Client: What is the target, and where does the binder sit on it?

Consultant: It is a STAS domain-containing protein from Teredinibacter turnerae, possibly just one domain of it. The site is a mostly helical surface with adjoining loops, mixing hydrophobic, polar and charged side chains. No binder here has been made or tested; structures and outcomes alike are computed.

Client: The target sequence is: MEAVTCTTKNNQQTVAFGQELTIFQVDDIHQAMLLGIDFEKDVYLDLSQIKEFDTTGVQLLIALNKSITSNGKKTYLSEASEDAQSCLELFNITDLFAAAHA

The starting minibinder, 85 residues long, is: SDEEDRYIKYIFFGDKDYIINKARNGNGRLTGGISIKEAKDLLDIIIERLKENLERLKKNEPKLKKVIKYIELAIKYYEELRKLL

In silico complex, binder last:
Amino acid sequence: MEAVTCTTKNNQQTVAFGQELTIFQVDDIHQAMLLGIDFEKDVYLDLSQIKEFDTTGVQLLIALNKSITSNGKKTYLSEASEDAQSCLELFNITDLFAAAHA
Amino acid sequence: SDEEDRYIKYIFFGDKDYIINKARNGNGRLTGGISIKEAKDLLDIIIERLKENLERLKKNEPKLKKVIKYIELAIKYYEELRKLL
């Protein structure tokens, strides 16, 4: 039901996506991110539930990373489904994101 | 192969109009938030990253023929889109 969930717990800001990040969801997800994200803080991306992911989703993630890094912060990839990982590898963008482990 | 088929489903040739429409209709902003300059920069990054991956795949994974072909087609698609901006 939720296309994206933006939460902050223990000073950690997490953006968790639902199953679909495609041309059919990207506008709604973008608006939710604008309302729910503090762009002056690090972001942790949770792509663990992703089953459908296309080039519009890739563009959104690149744009998010550019916005966060322009403020001197980092976007971390905390988890990714097999489908999300395959898409990130296909577009060769996994290295844009920081490792989320301690 | 099954792995090739998984990769292929993530490249959509029909999203060209989406990117152009967002850049033009959003007052230069994606979904109302990205400028034409930013759209150009994002496309340049995507094209560069696909070309780097294409070189790596041709050298290290030449058996992934469908993926390689699809990346070649995606690069042409994004280069054409880049020319329209």

Each variant is compared with the parent, meaning the best design so far. The start has no reliable pose on the target, so the contacts of its Glu52, in helix 3, are unknown. Rate p.Glu52Lys: helps, hurts, or neutral?

Consultant: Hurts, by prediction. The variant has no dependable pose either, so contacts cannot explain the cost of this charge reversal. The start remains the parent.

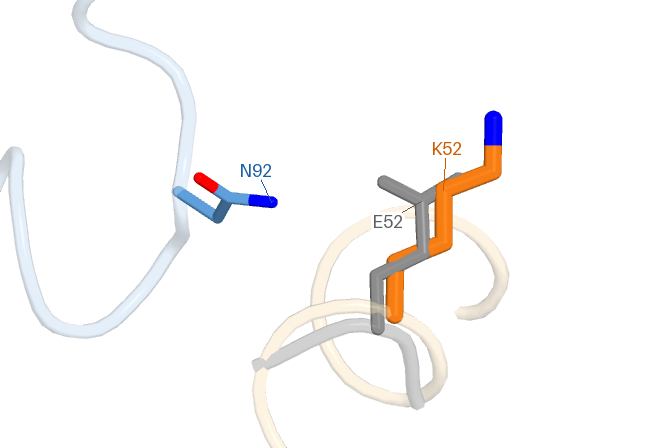
Close-up of p.Glu52Lys near target Asn92, with the old side chain gray, the new one orange and target residues blue. Throughout, dashed lines are the polar contacts of just the one model drawn; the description keeps to bonds found in a majority of the models.

Client: Binder Lys9 is in helix 1, its partners likewise unknown. Does the p.Lys9Ser variant bind the target more tightly than the parent?

Consultant: No; predicted binding is probably weaker. With the small, uncharged serine the binder still cannot be placed reliably, and the cause is unclear.

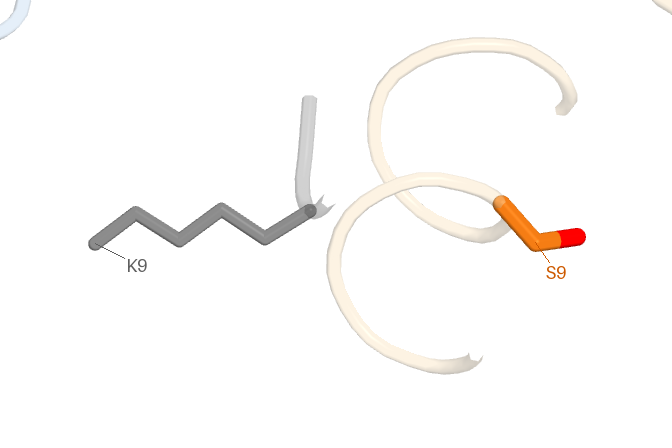
Close-up of p.Lys9Ser, with the old binder laid onto the new pose and no target residue near enough to draw.

Client: Binder Ile71, in helix 4, also has no contacts to go on. Is p.Ile71Gln a good idea or a bad idea for binding?

Consultant: Bad idea; modelled binding drops, and the pose stays uncertain. Replacing a hydrophobic side chain with a polar one might disturb the binder's own packing, but that is conjecture.

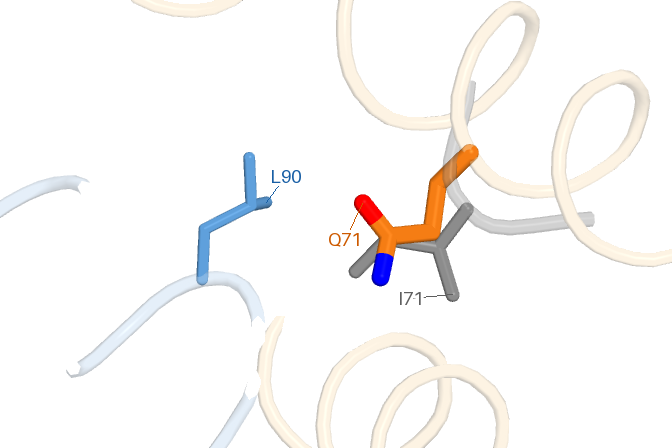
Close-up of p.Ile71Gln with target Leu90.

Client: Back in helix 1, binder Ile8 has no assignable partner. Is the p.Ile8Leu variant a stronger binder?

Consultant: Yes, it is predicted to be far stronger, and it becomes the parent. There is now a credible pose, with Leu8 resting against target Leu90. Leucine is the same size as isoleucine but branches farther from the backbone, which may suit both the helix and the fit against that hydrophobic neighbor.

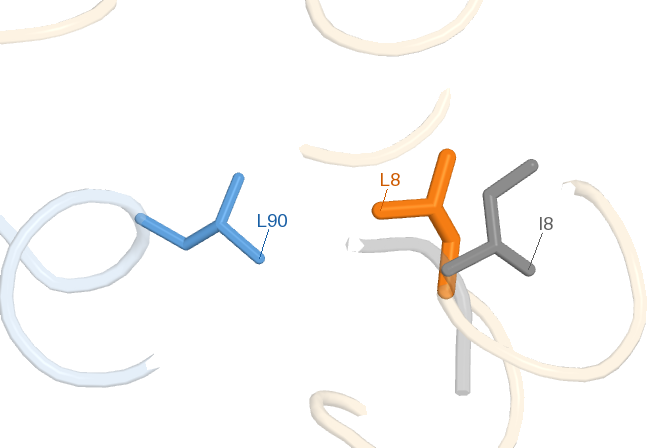
Close-up of p.Ile8Leu with target Leu90.

Client: In this parent, Arg49 of helix 3 forms a salt bridge with target Asp95 and lies against target Asn92, Ile93 and Leu96. It also hydrogen-bonds with that asparagine, using the backbones of both residues. How does p.Arg49Gln rate?

Consultant: It hurts badly in the prediction, and the binder loses its defined pose. Glutamine can hydrogen-bond, but it is shorter and uncharged, so the likely problem is that it cannot pair with the target's aspartate as arginine does.

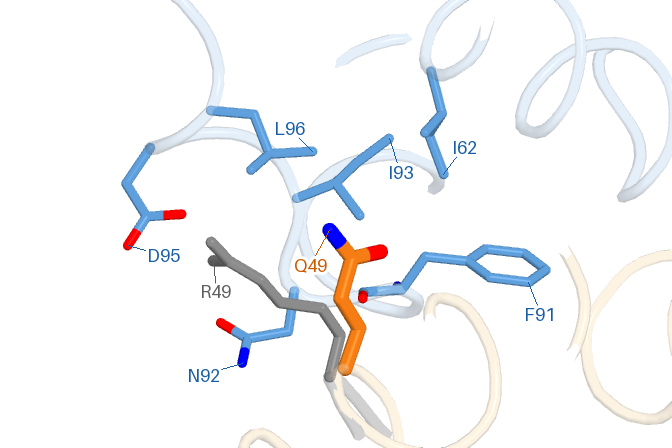
Close-up of p.Arg49Gln laid onto the parent's pose, with target residues including Asn92, Ile93, Asp95 and Leu96.

Client: Take the same arginine, with its links to target Asn92 and Asp95. Does p.Arg49His bind more tightly than the parent?

Consultant: No; computed binding is far weaker, again without a trustworthy pose. Histidine is short and mostly uncharged at neutral pH. Both replacements suggest that this position needs reach and a positive charge.

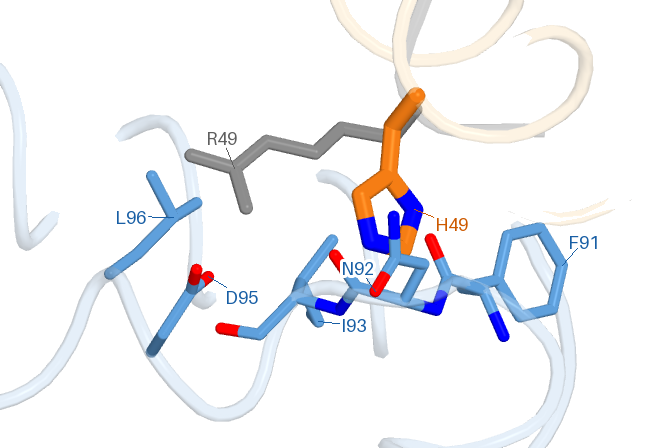
Close-up of p.Arg49His laid onto the parent's pose, with target Phe91, Asn92, Ile93, Asp95 and Leu96.

Client: Binder Glu38, in helix 3, only grazes target Ala63 and Lys66. What about p.Glu38Val: good idea or bad?

Consultant: Neither, really. Predicted binding holds steady, and the parent is kept. Valine makes no lasting contact with the target, so the glutamate apparently contributes little despite the nearby positive charge.

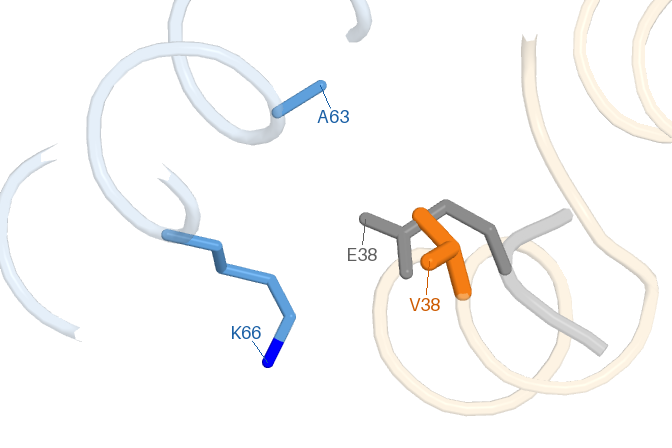
Close-up of p.Glu38Val with target Ala63 and Lys66.

Client: Thr31, in a binder loop, leans on target His30 and Leu60. Is the p.Thr31Gln variant a stronger binder?

Consultant: No, it is expected to be weaker. Gln31 finds no stable partner. Elsewhere, binder Tyr18 gains contact with target Val26, while binder Tyr78 leaves target Phe91. The longer side chain may fit poorly where compact threonine sits, shifting the binder.

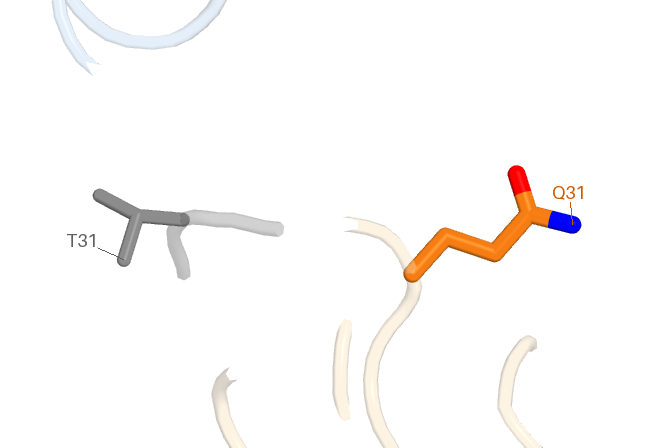
Close-up of p.Thr31Gln, with the old binder laid onto the new pose and no target residue within drawing range.

Client: Next door in the loop, binder Leu30 contacts target Thr56 and Gln59. Does p.Leu30Arg help, hurt or do nothing?

Consultant: It hurts predicted binding. Arg30 does not settle against the target. Binder Tyr18 again picks up target Val26, but binder Ile46 and Tyr78 lose their packing with target Ile62 and Phe91, respectively. A long, charged side chain seems a poor substitute for leucine's nonpolar surface here.

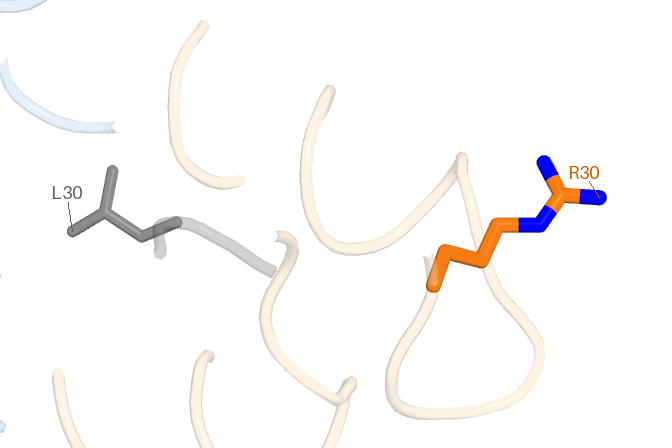
Close-up of p.Leu30Arg, with the old binder superposed on the new pose and no target residue close enough to show.

Client: Binder Tyr10, in helix 1, brushes target Thr22, Glu52, Phe53 and Asp54. Binder Lys16, in helix 2, has no consistent target contact. Does p.Tyr10Arg + p.Lys16Ala bind more tightly than the parent?

Consultant: Yes, far more tightly in the model, and both swaps carry forward. Arg10 only skims target Glu52, Phe53 and Asp54, though its charge may complement the two acids. The backbones of binder Ala16 and Ile19 now hydrogen-bond to target Gln59, which loses its contact with binder Ile46. Binder Tyr7 gains packing with target Leu90, and binder Tyr18 with target Val26. Alanine may let helix 2 sit closer, but neither swap can be credited alone.

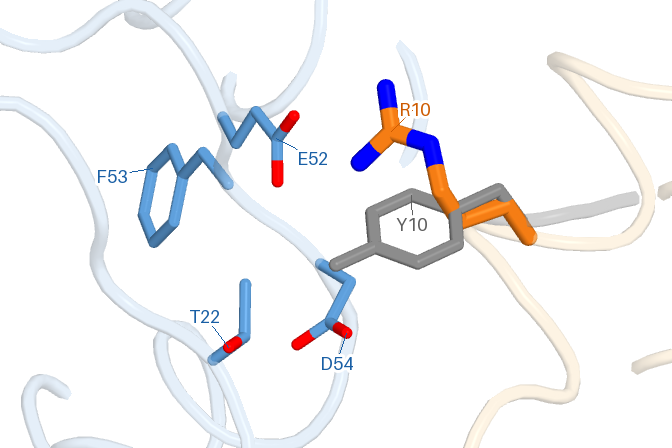
Close-up of p.Tyr10Arg with target Thr22, Glu52, Phe53 and Asp54.

Client: In helix 2, binder Tyr18 now nestles against target Ile23, Val26, Asp27 and Thr56, hydrogen-bonding to the aspartate. Binder Ile19 adds packing to its backbone bond with target Gln59. Is p.Tyr18Met + p.Ile19Asn a good or bad idea?

Consultant: Bad idea; computed binding drops. Neither new residue keeps a hold on the target. Binder Tyr7, Asp15 and Ala16 also lose contacts, although binder Ile46 regains target Gln59. Losing the aromatic ring and its hydrogen bond, the hydrophobic isoleucine, or both could be responsible.

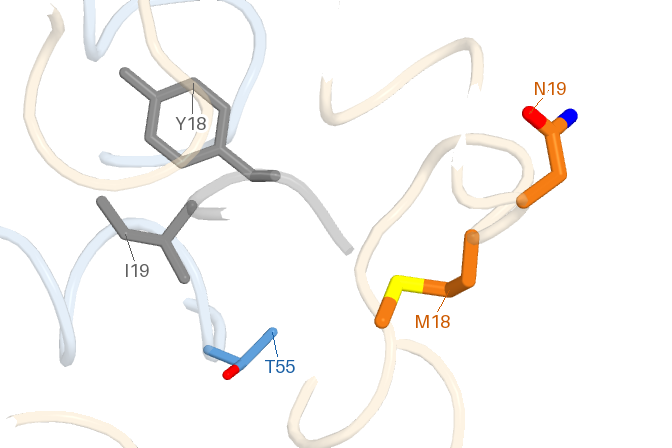
Close-up of p.Tyr18Met + p.Ile19Asn with target Thr55, the old binder laid onto the new pose.

Client: Farther along helix 2, binder Lys22 makes a salt bridge with target Asp27. Is p.Lys22Arg a stronger binder?

Consultant: No, it is predicted to be weaker. Arg22 does not maintain the bridge, and binder Asp41 stops packing against target Lys66. Since the charge is unchanged, arginine's broader tip may simply fit less well.

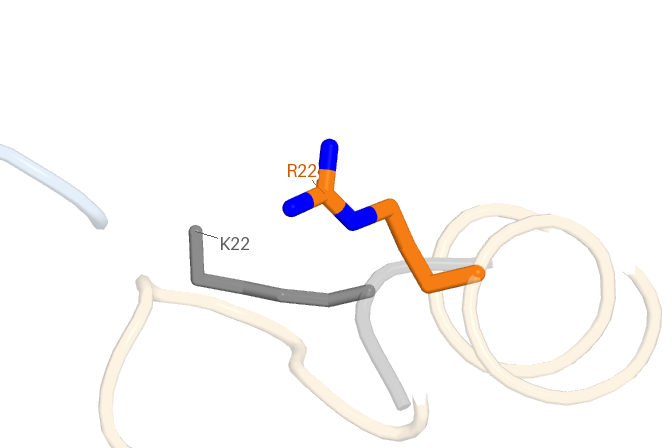
Close-up of p.Lys22Arg, with the old binder laid onto the new pose and no target residue near enough to appear.

Client: Gly14, in a binder loop, lightly touches target Asp54, Thr55 and Thr56. Binder Tyr78, in helix 4, hydrogen-bonds to target Thr55 and rests on target Phe91. Rate p.Gly14Ala + p.Tyr78Arg.

Consultant: It hurts modelled binding greatly, leaving no reliable pose. Alanine could strain a loop that relies on glycine's flexibility, or arginine could be unwelcome beside the target's phenylalanine. This pair cannot separate the two effects.

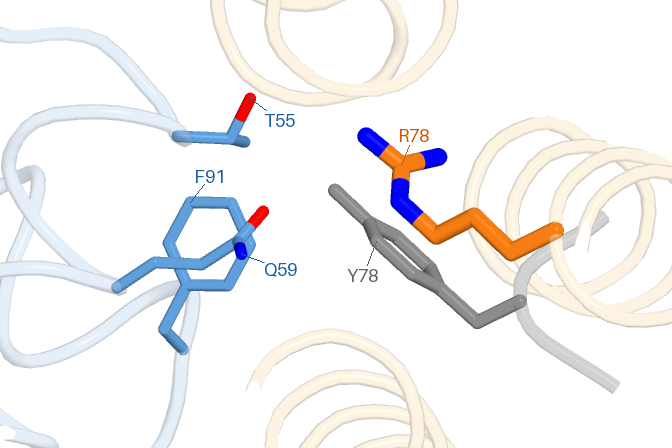
Close-up of p.Tyr78Arg with target Thr55, Gln59 and Phe91.

Client: Suppose only binder Tyr78 changes, the partner of target Thr55 and Phe91. Does p.Tyr78Gln bind more tightly than the parent?

Consultant: No; predicted binding is far weaker. Gln78 scarcely reaches target Thr55. The backbones of binder Ile11 and Phe12 gain hydrogen bonds to that threonine, and that of binder Asp15 to target Thr56, but binder Tyr7, Ile19 and Asp41 lose contacts. Tyrosine probably matters because its rigid ring offers hydrophobic surface while positioning a hydroxyl.

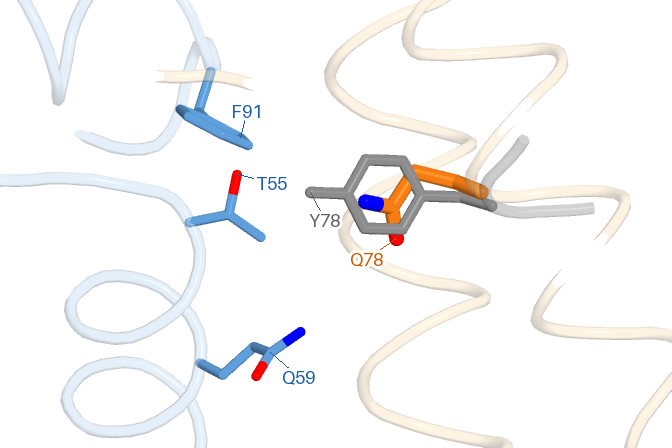
Close-up of p.Tyr78Gln with target Thr55, Gln59 and Phe91.

Client: Binder Leu42, in helix 3, sits against target Gln59, Ile62 and Ala63. So, p.Leu42Val: good idea or bad?

Consultant: Good idea; predicted affinity rises, and this becomes the parent. Val42 touches the same residues, so the contacts alone do not explain the gain. A smaller hydrophobic side chain may fit against the target helix with less crowding.

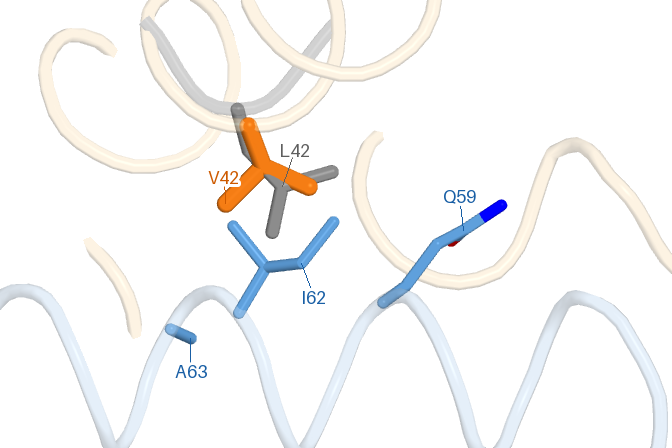
Close-up of p.Leu42Val with target Gln59, Ile62 and Ala63.

Client: Here binder Tyr18 contacts target Ile23, Val26 and Thr56 and hydrogen-bonds to target Asp27. In the loop, binder Thr31 now hydrogen-bonds to target Gln31. Is p.Tyr18Trp + p.Thr31Pro a stronger binder?

Consultant: No, it is expected to bind about as well, so the parent stays. Trp18 keeps the tyrosine's interactions and adds target Gln59 and Leu60, while binder Lys22 gains target His30. Pro31 loses the hydrogen bond and just grazes target Leu34. A gain and a loss may cancel, or both swaps may be harmless.

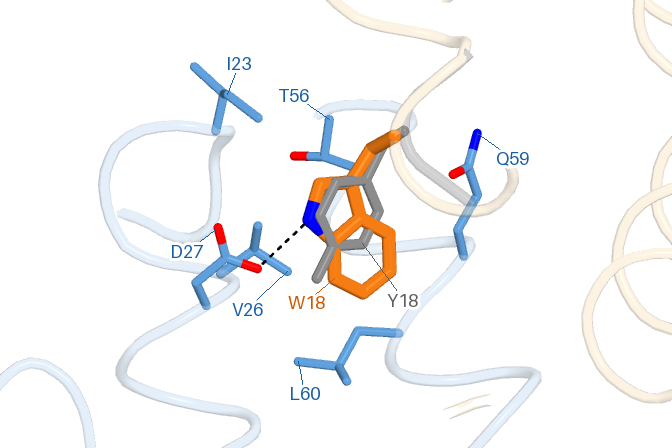
Close-up of p.Tyr18Trp with target Ile23, Val26, Asp27, Thr56, Gln59 and Leu60.

Client: Binder Arg49 still engages target Asn92, Ile93, Asp95 and Leu96. Rate p.Arg49Lys: helps, hurts, or neutral?

Consultant: Neutral, by prediction, and arginine stays. Lys49 keeps the salt bridge, its own backbone's bond to target Asn92, and packing with target Asn92 and Ile93. It loses the bond to the target's backbone, and binder Ile45 takes over target Leu96. Set beside glutamine and histidine, this suggests that a long, positive side chain is the main requirement.

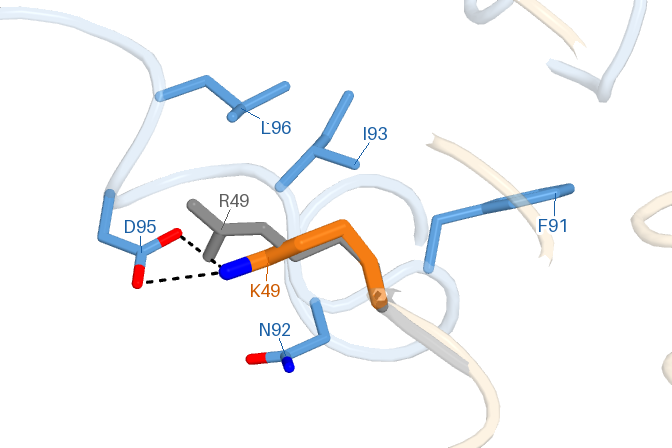
Close-up of p.Arg49Lys with target Phe91, Asn92, Ile93, Asp95 and Leu96.

Client: Asp15, in a binder loop, lies against target Ile23. Does p.Asp15Ser bind more tightly than the parent?

Consultant: No, computed binding is essentially unchanged, and the swap is not kept. Serine touches the same isoleucine, so this contact seems not to need a negative charge.

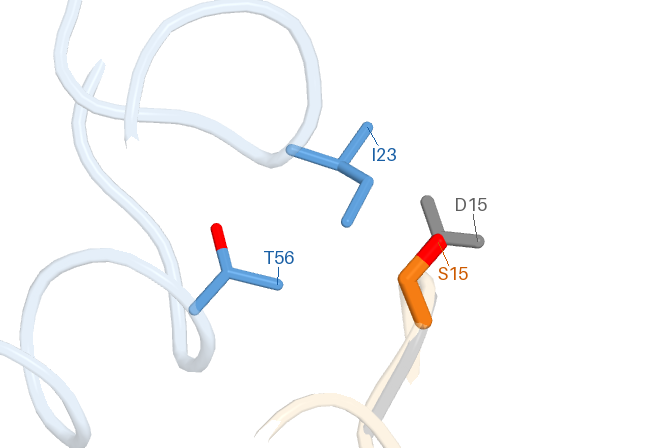
Close-up of p.Asp15Ser with target Ile23 and Thr56.

Client: Binder Glu52, in helix 3, makes only glancing contact with target Asn92. Is p.Glu52Met a good or bad idea?

Consultant: Neither; modelled binding holds steady, and glutamate stays. Methionine meets that asparagine just as lightly. The negative charge looks dispensable, so the earlier cost of lysine may reflect its positive charge or the different parent.

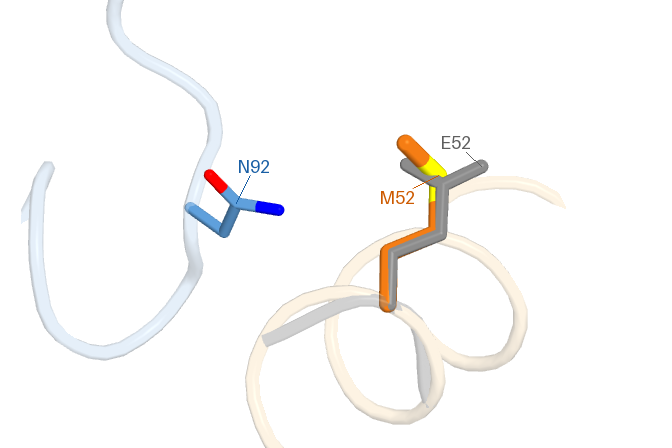
Close-up of p.Glu52Met with target Asn92.

Client: Which design comes out best overall?

Consultant: The one carrying p.Ile8Leu + p.Tyr10Arg + p.Lys16Ala + p.Leu42Val. It is predicted to bind far better than the start, with a confidently modelled interface. Its sequence is: SDEEDRYLKRIFFGDADYIINKARNGNGRLTGGISIKEAKDVLDIIIERLKENLERLKKNEPKLKKVIKYIELAIKYYEELRKLL

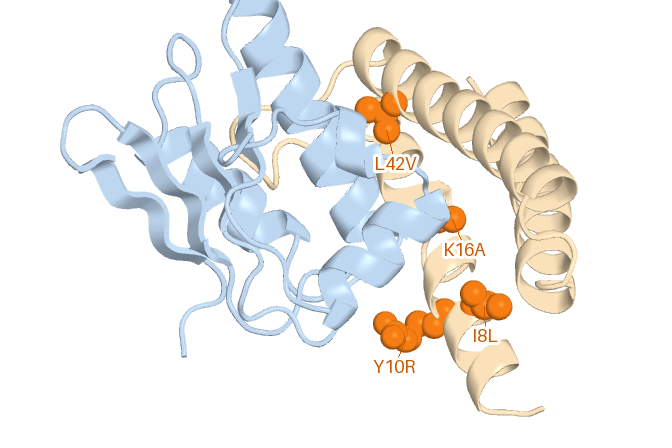
The whole final complex, with the target pale blue, the binder pale orange and side chains that differ from the start as orange spheres.

Client: What does this target want from a binder?

Consultant: The predictions favor hydrophobic cover for target Leu90 and Phe91, supplied by binder Tyr7, Leu8, Ile11, Phe12, Ile46 and Leu50, with leucine much preferred to isoleucine at position 8. Against target Ile62 and Ala63, they favor valine over leucine at binder position 42. They also favor binder Arg10 and Ala16 as a pair, with the backbone of helix 2 bonding to target Gln59.

Around that core, they favor arginine or lysine at binder position 49 for target Asp95, lysine at 22 for target Asp27, and tyrosine at 78 for target Thr55. Binder position 18 appears to suit an aromatic ring that can donate a hydrogen bond.

They disfavor shorter, neutral residues at binder position 49, glutamine at 31, 71 or 78, arginine at 22 or 30, and, in the starting design, lysine at 52. Binder Ser15, Val38 and Met52 are each tolerated, but bring no predicted gain.